# Fitting an antibody to a helical face of chorismate mutase

The target is a chorismate mutase from Alphaproteobacteria, an enzyme of aromatic amino acid biosynthesis. The site is a helical surface running from small A28 and acidic E29, past T32, A35, Q36 and nearby I93, to H39 and basic R43.

Target sequence: MTADTQSLLAPYRDQLNEIDETLVTLVAERLTICAQVAHTKRRHGIAMMQPDRVEEVKSRCAKLGADQGLDPEFVRALYGLIIGEACALEDRIIER

Starting antibody Fv: VH: EVQLLESGGGLVRPGGSLRLSCAASEFTISEYIMVWVRQAPGKGLEWVSAILANTPVTYYADSVKSRFTISRDNSKNTLYLQMNSLRAEDTAVYYCARGLNPYSFQFALWGRGTLVTVSS VL: QSVLTQPPSVSAAPGQKVAVSCSGSSSDFAFEDISWYQQLPGTAPKLLIYDDDERLSGIPDRFSGSKSGTSATLGITGLQTGDEADYYCGTWDGSKRAVVFGGGTRLTVL

Backbone model:
Amino acid sequence: MTADTQSLLAPYRDQLNEIDETLVTLVAERLTICAQVAHTKRRHGIAMMQPDRVEEVKSRCAKLGADQGLDPEFVRALYGLIIGEACALEDRIIER
Amino acid sequence: EVQLLESGGGLVRPGGSLRLSCAASEFTISEYIMVWVRQAPGKGLEWVSAILANTPVTYYADSVKSRFTISRDNSKNTLYLQMNSLRAEDTAVYYCARGLNPYSFQFALWGRGTLVTVSS
Amino acid sequence: QSVLTQPPSVSAAPGQKVAVSCSGSSSDFAFEDISWYQQLPGTAPKLLIYDDDERLSGIPDRFSGSKSGTSATLGITGLQTGDEADYYCGTWDGSKRAVVFGGGTRLTVL
């Protein structure tokens, strides 16, 4: 990549880096909330997250994405990863 | 011993700035939720700010939002509160405190506090 | 944001028992984790009870916590003069992303 190409793209890369920082930070905050939920479930004897609830979240987020021009299958896959990590964290908290 | 020690309090004029420090001993500050809590003379406890474990996510009380900034320096194992545009109502003893775990806002470890006085 | 209401003062004689109440203003109170702090004169707050009813290690079992509906209670039995302090309840209001403390209750042991 030439120096002129790097100069032309640098402002866009800077903007994307800022957005990526925000995205990662929001995922981290979401995980903290999921940890609080798991703690509440453990304390109150509330059942662990069920497949119907996981599907409900994926479908709702896919609809939110579709309303904003995103491919619903992409959004479903994204939330599959996010929920998978959240479930792993919640399992560790509940099994304690 | 596991402890927190605040410093940096003092007398400051309205509109001034001050930075508080909270040094942590024998635990890693980034692994816990950390907060600042203040107590005006003769009054109750008032939460000021929080920073989450392992992330840059921060929260602020409405009364200090945009004027105060919580941060930490992991290399120094120290929590900070930058206070700008100080007002008389910011006069208080400021405590730092640590959550029980990475997601809990229940605080088992407290510093001794540092006094901030905002007066003409 | 949740408001936590405590009576300004309570009193009882040495050896007796007392209850300090903490009332929430939001229906979410039932699912929030309530903590209780003791502040002896001139000292930092000290956590007594977390998760509504769990005693922190080292806290005597004459301190207890409970919660029902929108009300939480710190119970203290076998009162000692050293229990004279201010007592605060606290919680996390997740919807407001804010920690909330009650106004505090001054316990006098007569």

Binder residues carry H: or L: for the heavy or light chain, each numbered sequentially, while target residues have no prefix. Every structure and effect on binding here comes from prediction, not measurement. Each step makes replacements in the template, the best design so far.

## CDR-H3 and the middle of the site

Q: Step 1 replaces Q with Y at position H:106, which has no steady target contact. Could you say whether the model attaches this binder better?

A: No, less well. No reliable pose emerges, so contacts cannot explain the result, and the template stays.

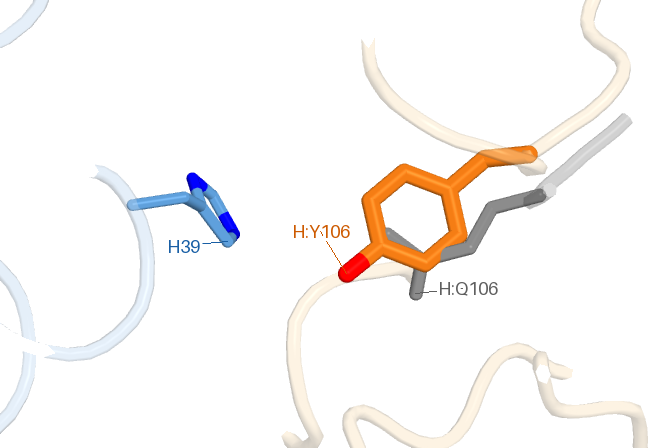
Q to Y at H:106 near H39, with the old side chain gray, the new one orange and the target blue. Only one of the repeated predictions is pictured each time, with dashes for its possible hydrogen bonds; the text follows the consensus of the predictions, so the two can differ.

Q: Step 2 changes S to L at position H:104, also without a steady contact. Would predicted binding be weaker?

A: No, it would be stronger. H:L104 rests against H39, probably covering ring surface that serine cannot reach. This becomes the template.

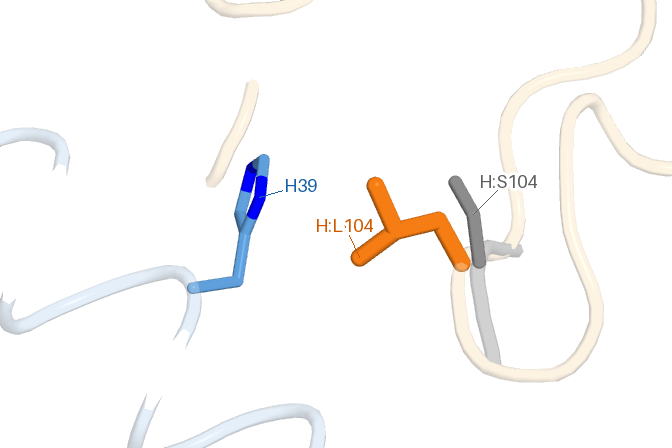
S to L at H:104, beside H39.

Q: Step 3 changes T to V at H:55, Y to G at H:103 and L to S at H:104. The threonine touches A28, the leucine H39, and the tyrosine A35, Q36, H39 and I93. Is stronger binding predicted?

A: No, far weaker, with no dependable pose. Stripping two large side chains from the centre is a likely cause, though the valine may contribute.

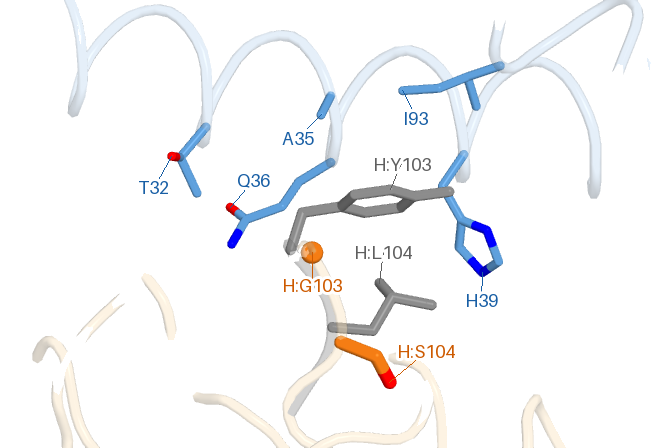
Y to G at H:103 and L to S at H:104, overlaid on the template's pose near A35, Q36, H39 and I93.

## CDR-H2 and the surrounding loops

Q: Step 4 changes P to R at H:56, L to P at H:100 and E to Q at L:32. Only H:P56 reaches the target, grazing T25. Does modelled attachment improve?

A: Yes, and all three are carried forward. H:R56 forms a salt bridge with E21, while the other two still lack steady contacts. The new charge pair is a plausible reason, but it is not tested alone.

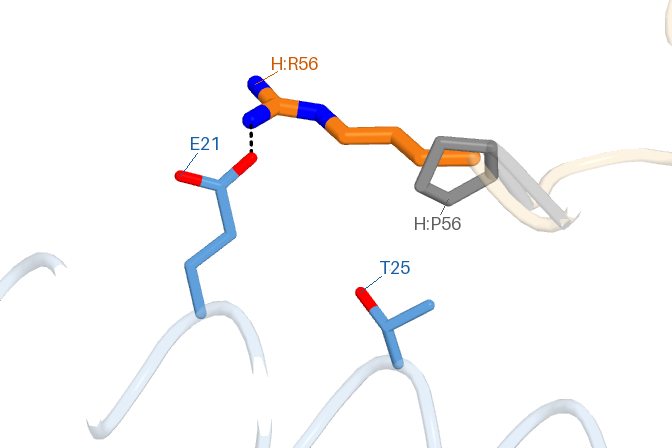
P to R at H:56, with E21 and T25.

Q: Step 5 changes Y to H at H:103, F to Q at H:105 and D to R at L:33. These residues respectively cover the centre, brush Q36 and pair with R43. Would we expect weaker binding?

A: Yes, much weaker, and the pose is uncertain. A smaller central ring and a positive charge facing R43 could each be costly.

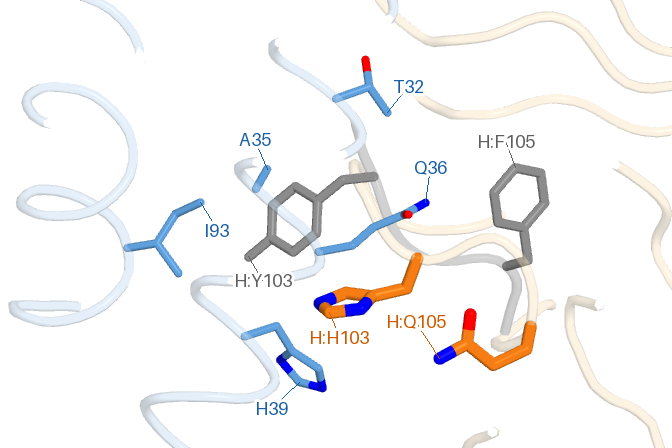
Y to H at H:103 and F to Q at H:105, overlaid on the template's pose near A35, Q36, H39 and I93.

Q: Step 6 changes T to R at H:55, L to Y at H:104 and R to N at L:97, which touch A28, H39 and E29 respectively. Is tighter binding predicted?

A: No, far weaker, with no trustworthy placement. Asparagine cannot keep the salt bridge to E29, and the two bulkier residues may crowd the helix.

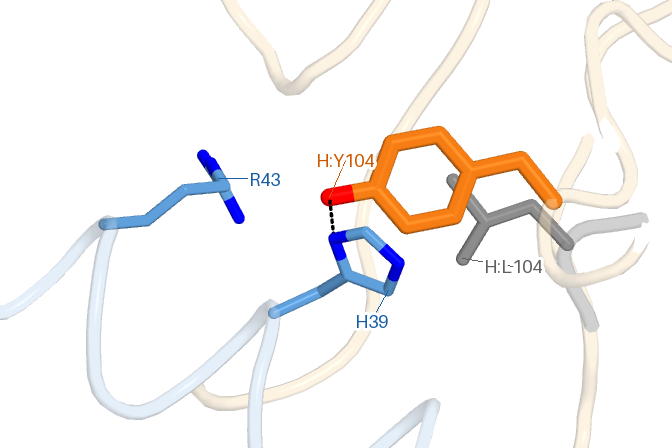
L to Y at H:104, with H39 and R43.

Q: Step 7 changes E to D at H:31, R to N at H:56 and K to S at L:96. Only the arginine has a steady partner, E21. Does the model favor this binder?

A: No, it is predicted to attach less well. None of the new residues holds a contact, which supports a role for the E21 salt bridge without isolating it.

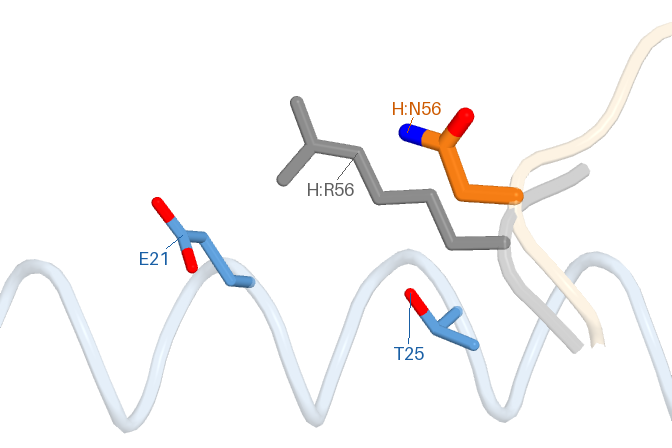
R to N at H:56, with E21 and T25.

## The light chain at R43

Q: Step 8 changes D to N at L:33, D to K at L:51 and D to S at L:52. All three aspartates engage R43, and L:D51 also hydrogen-bonds to H39. Would computed binding fall?

A: Yes, sharply, leaving no reliable pose. An acidic cluster turns positive opposite an arginine, so attraction probably becomes repulsion.

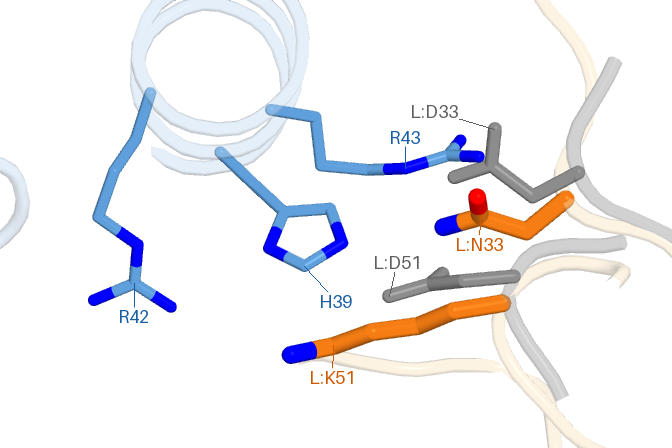
D to K at L:51 and D to N at L:33, overlaid on the template's pose near H39, R42 and R43.

Q: Step 9 changes L to I at H:52, L to H at H:104 and D to S at L:51. The leucines lie against T32 and H39, and the aspartate holds H39 and R43. Is stronger binding predicted?

A: No, far weaker. H:I52 and H:H104 keep their partners, and L:D53 gains a salt bridge to R43. But L:S51 retains only a backbone hydrogen bond to R43, and H:Y103 stops packing against Q36. These losses may outweigh the new bridge.

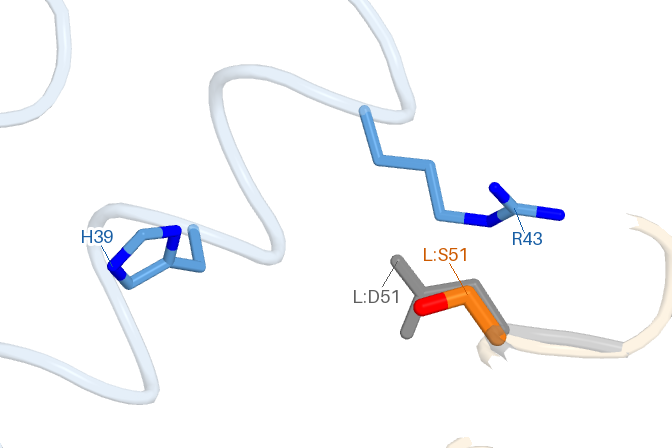
D to S at L:51, with H39 and R43.

## Around E29 and T32

Q: Step 10 changes R to Y at H:56, Y to N at H:59 and R to K at L:97. The arginines pair with E21 and E29 respectively, and the tyrosine packs against E29 and hydrogen-bonds to it. Can you say whether modelled attachment improves?

A: No, it is far poorer, with no convincing pose. Both glutamates have their partners altered, so the cause may be shared.

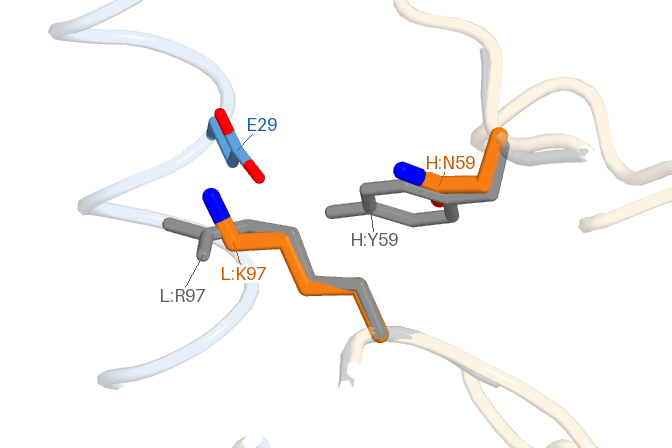
R to K at L:97 and Y to N at H:59, overlaid on the template's pose at E29.

Q: Step 11 changes L to T at H:52, Y to N at H:59 and W to Q at L:92. The old residues cover T32, hold E29 and skim Q36. Would the prediction be weaker binding?

A: Yes, much weaker, and the placement is unresolved. Each new residue is smaller and more polar, which probably costs packing.

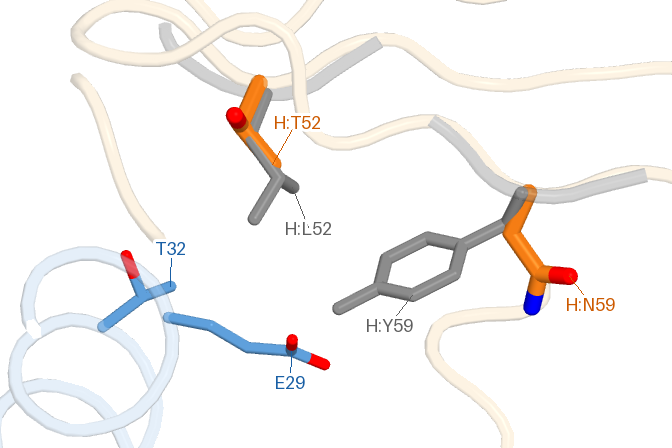
Y to N at H:59 and L to T at H:52, with E29 and T32.

Q: Step 12 changes only Y to R at position H:59, the ring against E29. Is this predicted to bind more strongly?

A: No, far more weakly, without a credible pose. Opposite charge is not enough. E29 already pairs with L:R97, and tyrosine's combination of flat ring and hydroxyl likely fits better than another cation.

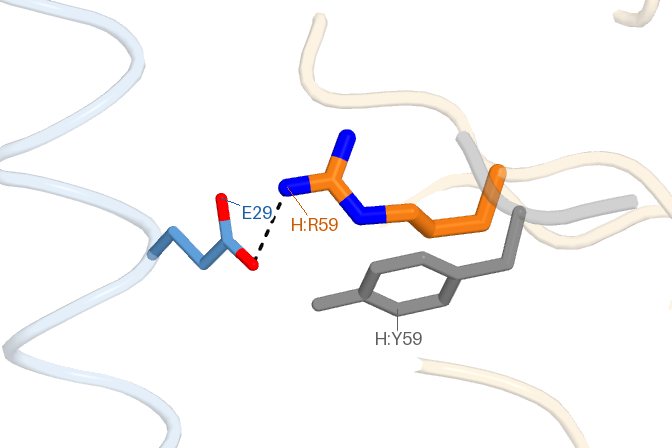
Y to R at H:59, beside E29.

Q: Step 13 changes Y to R at both H:59 and H:103, and R to M at L:97. The old residues hold E29 and the central patch. Does the model attach this binder better?

A: No, far less well, again with no settled pose. The H:59 replacement is damaging alone, so we cannot judge the other two.

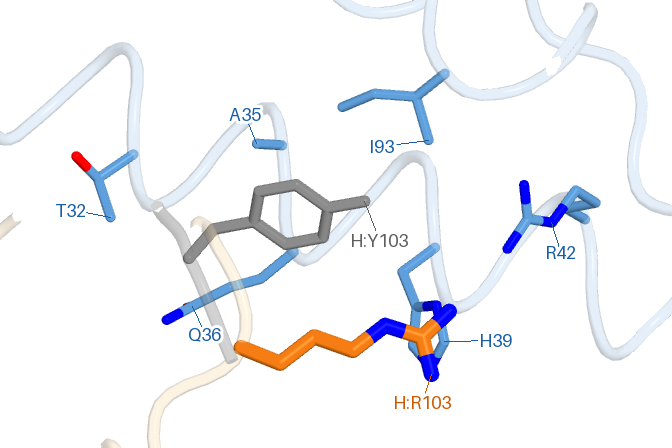
Y to R at H:103, overlaid on the template's pose near A35, Q36, H39 and I93.

Q: Step 14 changes L to V at H:52, D to R at L:52 and R to K at L:97, whose partners are T32, R43 and E29. Would expected binding be weaker?

A: Yes. Lysine keeps the E29 salt bridge, H:V57 gains A28 and L:D53 pairs with R43. However, H:V52 hardly reaches T32 and L:R52 puts like charge beside R43, both plausible costs.

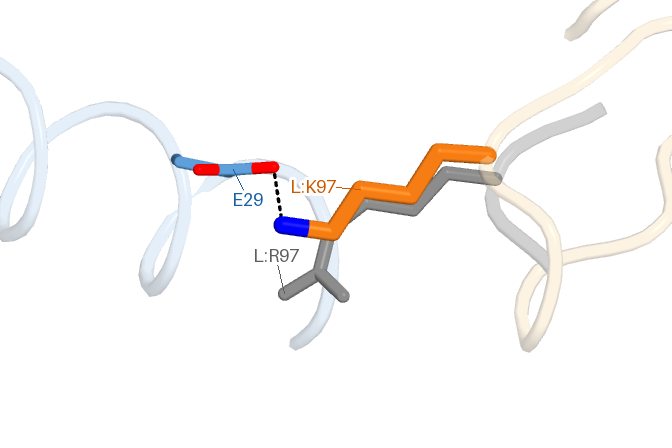
R to K at L:97, beside E29.

## Loop positions off the contact surface

Q: Step 15 changes A to G at H:53, Q to Y at H:106 and F to L at L:31, none with a steady target contact. Is stronger binding predicted?

A: Yes, and this becomes the template. The new residues also lack steady contacts, while H:V57 gains A28 and H:Y103 loses H39. The contacts do not clearly explain the gain, though the loops may shift. H:Y106 fares worse alone in step 1, so its surroundings seem to matter.

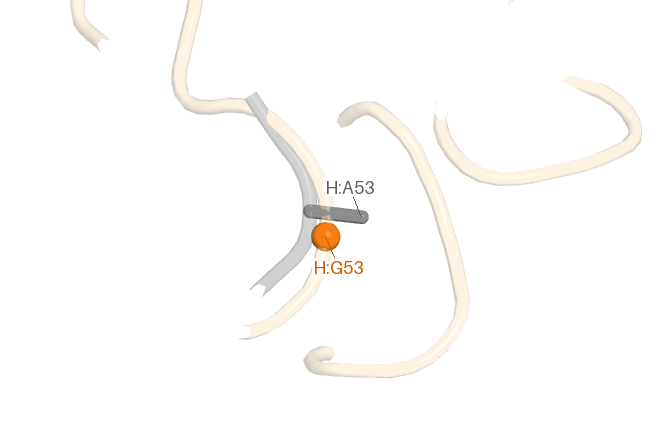
A to G at H:53, with no target residue close enough to draw.

## What the target asks of a binder

The best design combines steps 2, 4 and 15. It is predicted to bind far better than the start, with moderate confidence in its interface.

Its sequence: VH: EVQLLESGGGLVRPGGSLRLSCAASEFTISEYIMVWVRQAPGKGLEWVSAILGNTRVTYYADSVKSRFTISRDNSKNTLYLQMNSLRAEDTAVYYCARGPNPYLFYFALWGRGTLVTVSS VL: QSVLTQPPSVSAAPGQKVAVSCSGSSSDFALQDISWYQQLPGTAPKLLIYDDDERLSGIPDRFSGSKSGTSATLGITGLQTGDEADYYCGTWDGSKRAVVFGGGTRLTVL

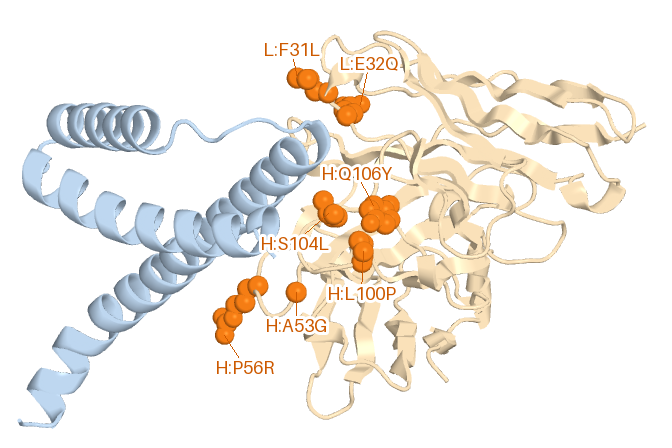
The final complex, with the target pale blue, the binder pale orange and side chains that differ from the start as orange spheres.

The predictions favor a packed centre between charged ends. In the centre, they favor tyrosine at H:103 over A35, Q36 and I93, leucine at H:104 on H39 and leucine at H:52 on T32, with compact H:T55 and H:V57 against A28. At the acidic end, they favor H:R56 for E21, and H:Y59 with a positive L:97 for E29. At the basic end, they favor aspartates at L:33, L:51 and L:52 around R43.

They disfavor positive charge facing R43, shrinking the central side chains, and trading H:Y59 for arginine. Only the preferences at H:104 and H:59 have support from single replacements, and the rest are inferred from contacts and combined changes.